# Designing a minibinder for a VapC family toxin

The target is a type II toxin-antitoxin system VapC family toxin from Acidimicrobiia.

Target sequence: MALVVDDHLLLDLLTETHPAWLADELQRHTVYTTGSWFYRVALAMRRWTGSGALSSRLTDLDPADQRRLLDKIGQLPEWIGLIGPRVLVPVMADLAVHRQPNLLTAEALAAALVTEATICVSVDSPLLRSGAADLEIGYRLV

Starting binder: MSREERHARRIVRAGLRKLRRLRARGKRRRVTVIAPDPDHPGAPPRRYRVILTPSGLILVSFDAEGEIKVIVFSKAGKEELLREVEEED

Computed backbone of the complex, before any changes:
């Protein structure tokens, strides 16, 4: 089984502050994220004056930890899988015909569909939750 | 039509026959098909997934290196393949 993790859980993994349950899952499962969720983490690291919840978490890090995170963003660990747009875009387009989900939602659903993953999020998204249910994709709010 | 395309359509038809049988017992939109890989005839059979969506059909497979491949059929392509399966009866 595989997991697709959102931007906040990705940040947890990169900062090694993830909970024990996720550490256990990593030993048994392939972990993926989406390009957009990765981009949101990378963007938050580049914007020291951001006002979002993700940016707030980053400004709490001391400078040495911020530097270490920036290094990881530049060379994302290979054990975190990214599925590229060559694979995902056709699936995303198919999903968009009838539902018109936003790009972030379509990308997460497409990634989980092709990998048979459960989607794990830190903040509930009704659109993503309902789309996952309609496609019989596991959805886990943590 | 290329050899790869013919193989993909063969897998999809096998999946649609399987889905047709499963839907007689309840709704099902996804099915696994096990079939030999024509490019690696000595290798173990490959696992494919055939997924029906409202707008079309998605074929997913993993190659020997674990790389994911996807082919998406349009609604018209899905309907054509469904008709072909029905006409085989």
């Amino acid at each position: 089984m595989a997991l697709v993790v959102d931007d906040h859980l990705l940040l947890d993994l990169l900062t090694e502050t993830h909970p024990a349950w996720l550490a256990d899952e990593l030993q048994r499962h392939t972990v993926y994220t989406t390009g957009s969720w990765f981009y949101r983490v990378a963007l938050a690291m580049r914007r020291w004056t951001g006002s979002g919840a993700l940016s707030s978490r980053l400004t709490d890090l001391d400078p040495a930890d911020q530097r270490r995170l920036l290094d990881k963003i530049g060379q994302l660990p290979e054990w975190i899988g990214l599925i590229g747009p060559r694979v995902l875009v056709p699936v995303m387009a198919d999903l968009a015909v009838h539902r018109q989900p936003n790009l972030l939602t379509a990308e997460a659903l497409a990634a989980a569909l092709v990998t048979e993953a459960t989607i794990c999020v830190s903040v509930d998204s009704p659109l993503l939750r309902s789309g996952a249910a309609d496609l019989e994709i596991g959805y886990r709010l943590v | 039509m290329s050899r790869e395309e013919r193989h993909a359509r063969r897998i999809v038809r096998a999946g649609l026959r399987k889905l047709r049988r499963l839907r007689a017992r309840g709704k099902r939109r996804r099915v696994t098909v096990i079939a030999p890989d024509p490019d690696h005839p000595g290798a173990p059979p490959r696992r494919y997934r055939v997924i029906l969506t409202p707008s079309g059909l998605i074929l997913v497979s993993f190659d020997a290196e674990g790389e994911i491949k996807v082919i998406v059929f349009s609604k018209a392509g899905k309907e054509e393949l469904l008709r072909e399966v029905e006409e085989e009866d």

All structures and outcomes here are computed, so better and worse refer to predictions, not measured affinities.

## The first strand and the Asp94 contact

Q: If I introduce Arg30Tyr into the starting binder, our reference, does predicted binding go down?

A: Yes, it drops. Arg30, on the binder's first strand, hydrogen-bonds to the backbone of target Leu135 and Glu136 and rests against Glu136. With tyrosine, no reliable bound arrangement emerges. A flexible, positive side chain probably suits this acidic spot better than a rigid ring.

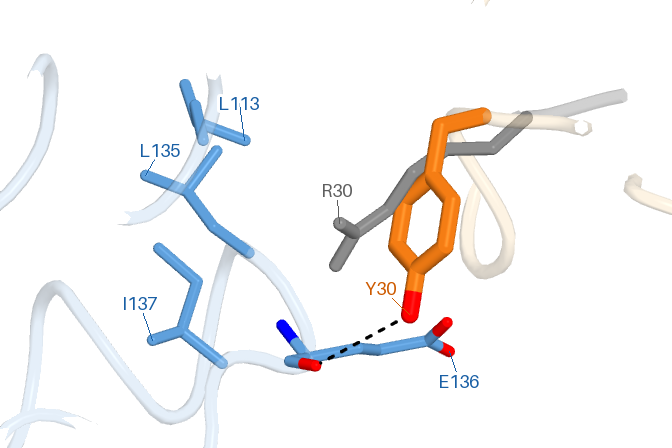
Arg30Tyr near target Leu113, Leu135, Glu136 and Ile137, with the old side chain gray, the new one orange and target residues blue. Dashes in these pictures mark polar contacts in a single prediction; the text goes by what most predictions agree on, which may be fewer bonds.

Q: Would Thr53Asn with Ser55Arg hurt how the binder sticks?

A: Yes, the pair is predicted to hurt. Both original loop residues hydrogen-bond to target Asp94, and Ser55 also touches Val97. The variant cannot be placed with confidence. Losing the small hydroxyl groups may matter, but neither change can be blamed alone.

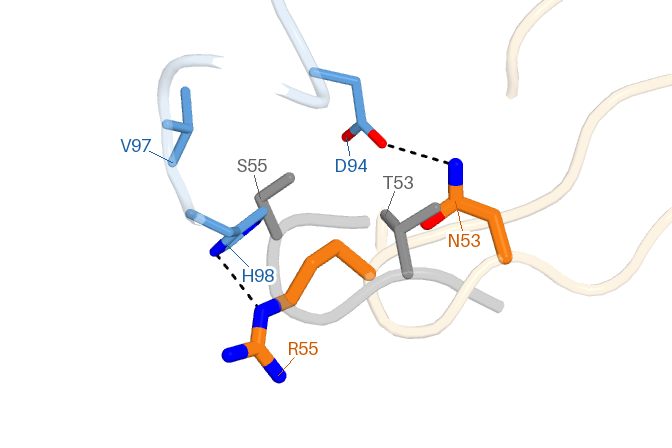
Thr53Asn and Ser55Arg near target Asp94, Val97 and His98.

## The second strand

Q: Could you say whether, after Arg49Lys, the binder is expected to attach better?

A: No, about as before. Lysine lies against target Glu116 and forms a salt bridge with it, just as arginine does on this strand. The reference keeps Arg49.

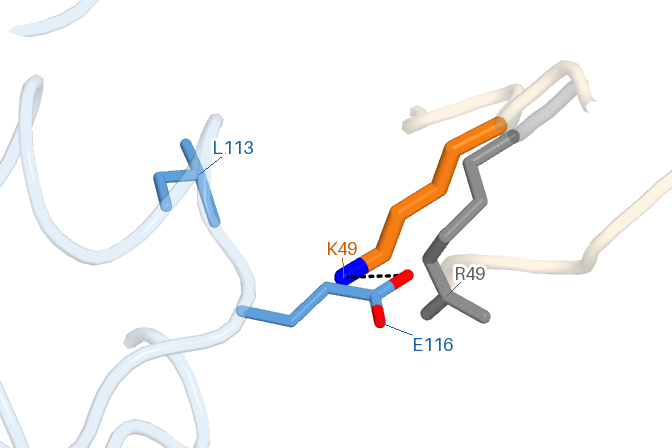
Arg49Lys near target Leu113 and Glu116.

Q: If I combine Arg49Trp and Thr53Gln, does predicted binding fall?

A: Yes, it falls. Tryptophan cannot form Arg49's salt bridge to target Glu116, and glutamine replaces the threonine bonded to Asp94. The modelled complex is too uncertain to show new contacts, and either change could be responsible.

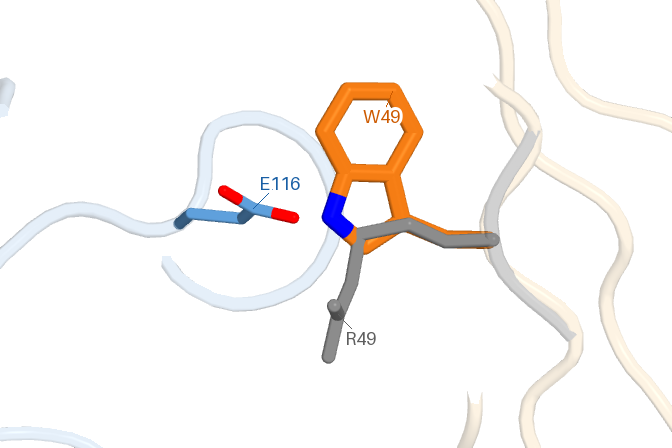
Arg49Trp near target Glu116, with the variant laid onto the reference's pose.

Q: Would Ile51Tyr with Gly56Ala weaken the binder's hold?

A: Yes, a weaker hold is predicted. In the reference, Ile51 sits against target Leu113, while Gly56, in the following loop, grazes Asp94. The variant has no dependable placement. Both changes add bulk, so crowding is plausible at either site.

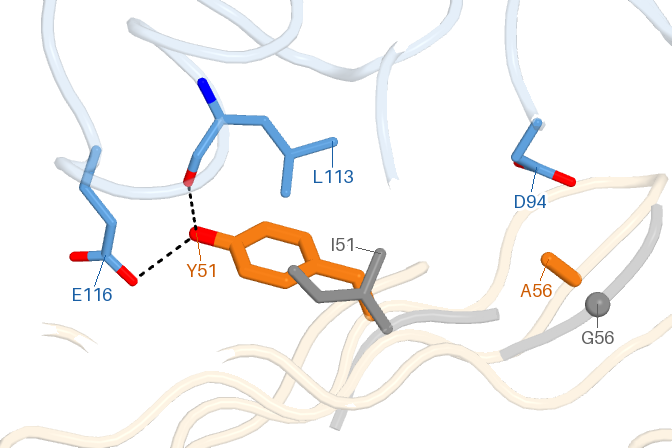
Ile51Tyr and Gly56Ala near target Asp94, Leu113 and Glu116.

## The loop and the residues beyond it

Q: After Pro54Trp, is the binder expected to attach better?

A: Yes, far better. The loop's proline touches only target His98, whereas tryptophan reaches Leu95, Arg99, Gly131, Asp134 and Leu135. Its broad ring seems to fill a partly hydrophobic pocket that proline leaves open. Binder Arg29 also gains packing against target Asp134 and Leu135 and a backbone hydrogen bond to Glu136. This variant becomes the reference.

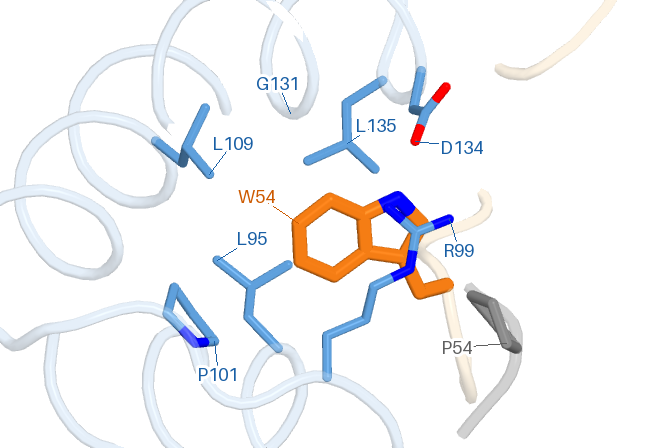
Pro54Trp among target Leu95, Arg99, Pro101, Leu109, Gly131, Asp134 and Leu135.

Q: If I introduce Phe62Val and Gly77Glu, does predicted binding go down?

A: No, it goes up. Neither position, on the binder's third strand and second helix respectively, holds a steady target contact before or after. Binder Trp54 now also touches target Pro101, but the contacts do not reveal which change helps or how. Both are carried into the new reference.

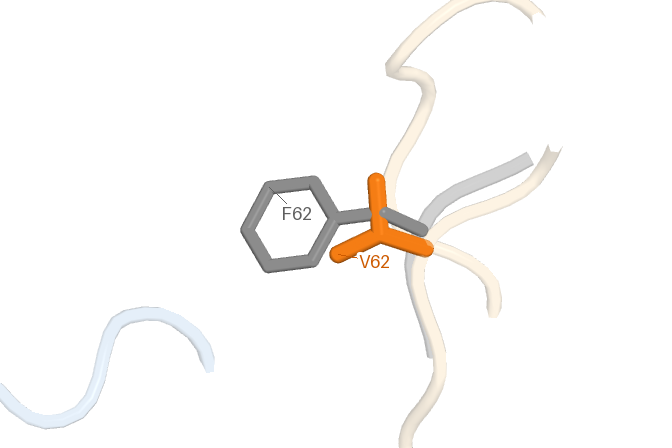
Phe62Val, with no target residue close enough to be drawn.

## Along the second strand and into the loop

Q: Would Ile51Leu hurt how the binder sticks?

A: Yes, it is predicted to hurt. Ile51 only brushes target Leu113 in the current reference. Leucine packs against it, but binder Ile68 loses its contact with target Val114. Isoleucine branches close to the backbone, a shape that suits strands and may seat this sheet better.

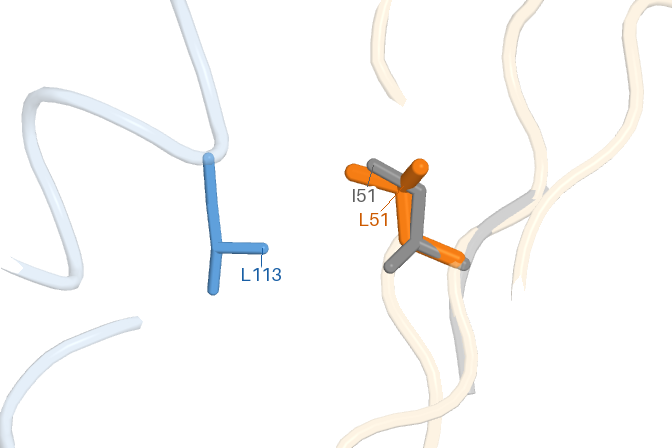
Ile51Leu beside target Leu113.

Q: Can you tell me whether Thr53Tyr improves predicted attachment?

A: No, the binder is expected to attach far less well. Tyrosine still hydrogen-bonds to target Asp94, but trades threonine's packing against Asp94 and Leu95 for Leu113 and Leu135. Binder Arg29 loses its hold on target Asp134 and Leu135, while binder Lys27 gains contacts with Asp134 and Glu136. The ring probably displaces the neighbouring loop, at a cost the new contacts do not repay.

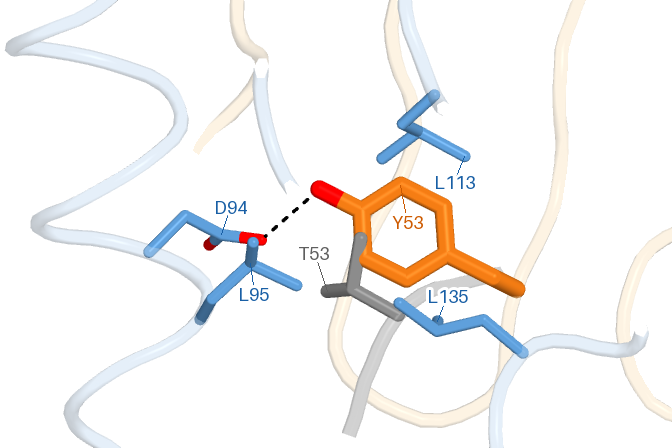
Thr53Tyr near target Asp94, Leu95, Leu113 and Leu135.

Q: If I introduce Arg49Gln, does predicted binding drop?

A: No, it holds steady. Arg49 now hydrogen-bonds to the backbone of target Leu113 and Val114 as well as pairing with Glu116, while glutamine merely skims Glu116. Binder Arg30 shifts from the backbone of target Leu135 and Glu136 toward Leu113 and Glu116, perhaps compensating. Binder Ile51 gains packing with target Leu113, and Thr53 loses it with Leu95. The reference stays.

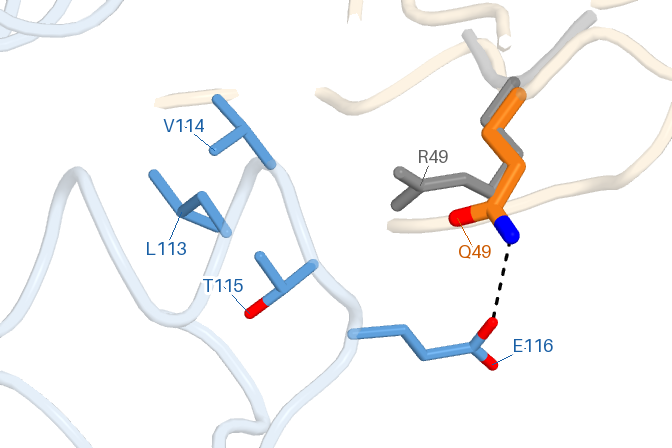
Arg49Gln near target Leu113, Val114, Thr115 and Glu116.

Q: Would Arg49Val loosen the binder's grip?

A: No, likely no real effect is the prediction. Valine also gives up the salt bridge and hydrogen bonds, hardly reaching target Glu116. Again binder Ile51 settles against target Leu113 and Thr53 leaves Leu95. With lysine, glutamine and valine all tolerated, this salt bridge appears dispensable, though the reference retains it.

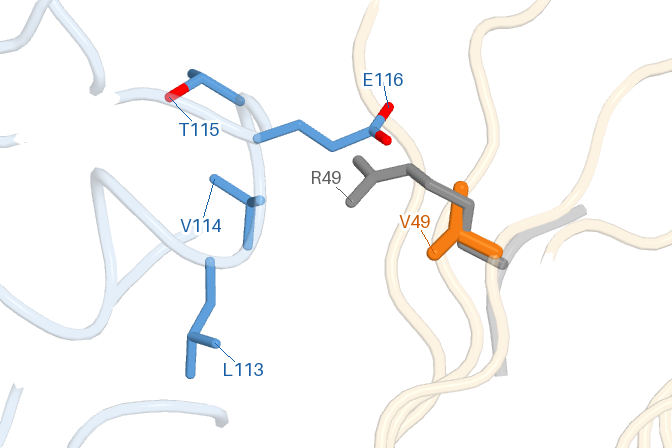
Arg49Val near target Leu113, Val114, Thr115 and Glu116.

## The face of the sheet

Q: After Val60Tyr, is the binder expected to attach better?

A: No, far less well. Val60, on the third strand, makes a compact hydrophobic contact with target Val114. With tyrosine, the binder finds no convincing position, which suggests too little room for a ring.

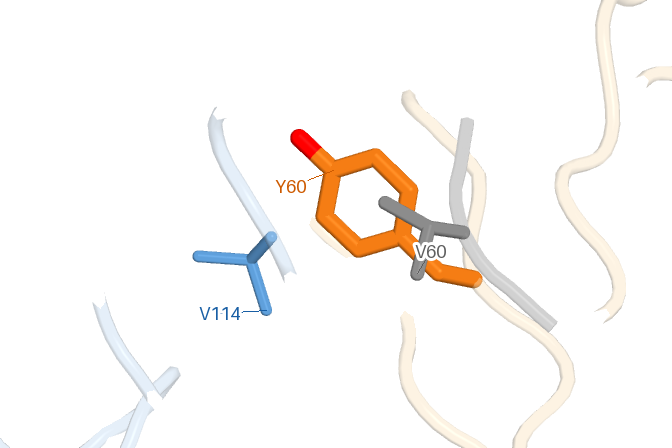
Val60Tyr beside target Val114.

Q: If I introduce Val72Tyr, does predicted binding go down?

A: Yes, sharply. Val72, on the fourth strand, nestles against Pro90, Val91 and Asp94 of a target helix. Tyrosine keeps only Pro90, apparently too large to settle where valine fits.

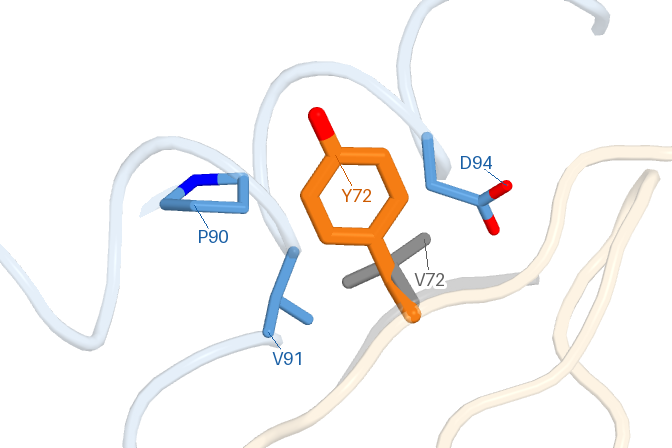
Val72Tyr near target Pro90, Val91 and Asp94.

## The loops and neighbouring strands

Q: Would Arg28Asn with Ile51Trp hurt how the binder sticks?

A: Yes, the pair is predicted to hurt. Loop residue 28 goes from grazing target Glu136 to bonding with it through the binder's backbone. Trp51 packs against target Leu113, which isoleucine only brushes, and hydrogen-bonds to the Leu135 backbone, but binder Arg30 loses its own bond there. The changes cannot be separated, although every variant replacing Ile51 fares worse.

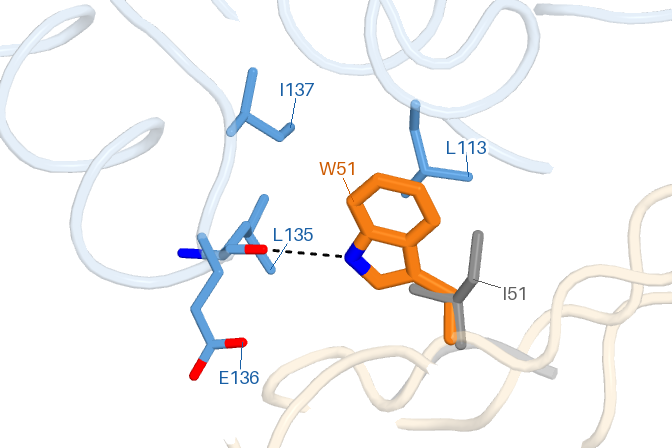
Ile51Trp near target Leu113, Leu135, Glu136 and Ile137.

Q: Could you say whether Ser55Glu improves predicted attachment?

A: No, it is about as before. Glutamate loses serine's hydrogen bonds to target Asp94, keeps the Val97 contact and adds His98. Binder Trp54 also gains a hydrogen bond to target Asp134, so gains may offset losses. The reference keeps Ser55.

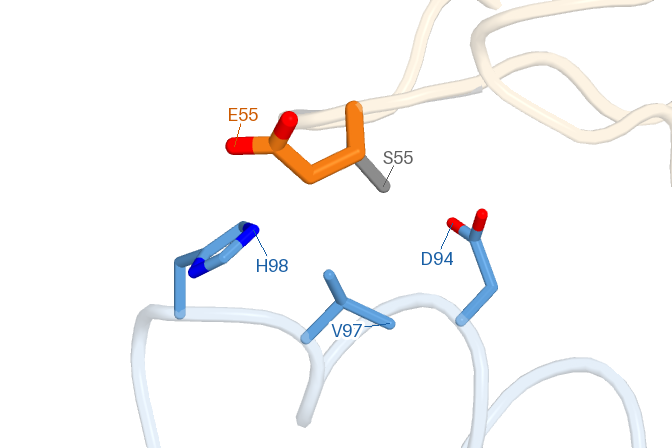
Ser55Glu near target Asp94, Val97 and His98.

Q: If I introduce Lys27Arg and Val70Gly, does predicted binding fall?

A: Yes, steeply. Loop residue 27 scarcely touches target Glu136 either way. Val70, on the fourth strand, covers target Val87 and Val114, while glycine makes no lasting contact. Binder Arg29, Thr53 and Trp54 also lose packing with target Asp134, Leu95 and Pro101, respectively. Removing the valine is the likelier cause, since glycine leaves a gap and tends to destabilize strands, but that change is not tested alone.

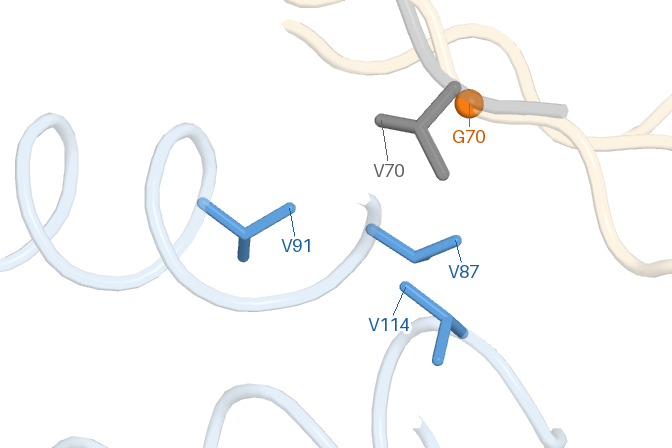
Val70Gly near target Val87, Val91 and Val114.

## What this target wants from a binder

The best design carries Pro54Trp, Phe62Val and Gly77Glu. It is predicted to bind far better than the start, with a confidently modelled interface.

Final binder: MSREERHARRIVRAGLRKLRRLRARGKRRRVTVIAPDPDHPGAPPRRYRVILTWSGLILVSVDAEGEIKVIVFSKAEKEELLREVEEED

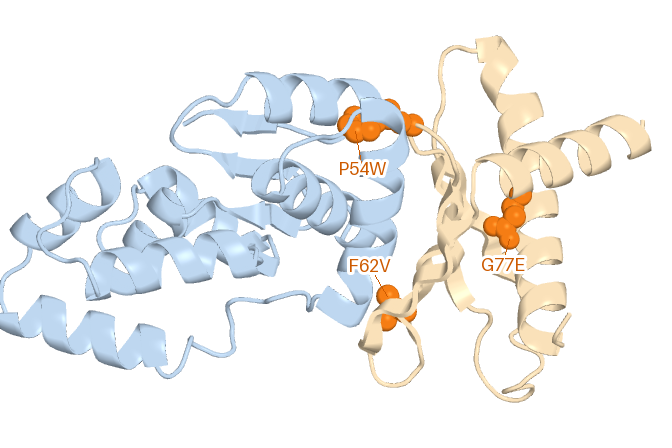
The whole final complex, with the target pale blue, the binder pale orange and side chains that differ from the start as orange spheres.

The predictions favor a large aromatic side chain at binder position 54, where tryptophan lies among target Leu95, His98, Arg99, Pro101, Leu109, Gly131, Asp134 and Leu135. Beside it, they favor a small threonine at 53, bonded to target Asp94.

On the binder's sheet, they favor compact, branched hydrophobic residues. Ile51 faces target Leu113, while Ile58, Val60, Ile68, Val70 and Val72 cover target Val87, Pro90, Val91 and Val114. At the edge, binder Arg29 and Arg30 hold the target stretch from Asp134 to Glu136. Binder positions 49 and 55 are more forgiving, accepting lysine, glutamine or valine at 49 and glutamate at 55.

The predictions argue against tyrosine at binder positions 30, 53, 60 and 72, against replacing Ile51, and probably against glycine at 70. Added bulk appears to pay only where the target has room for it, and a new contact is worth little if it dislodges a better one.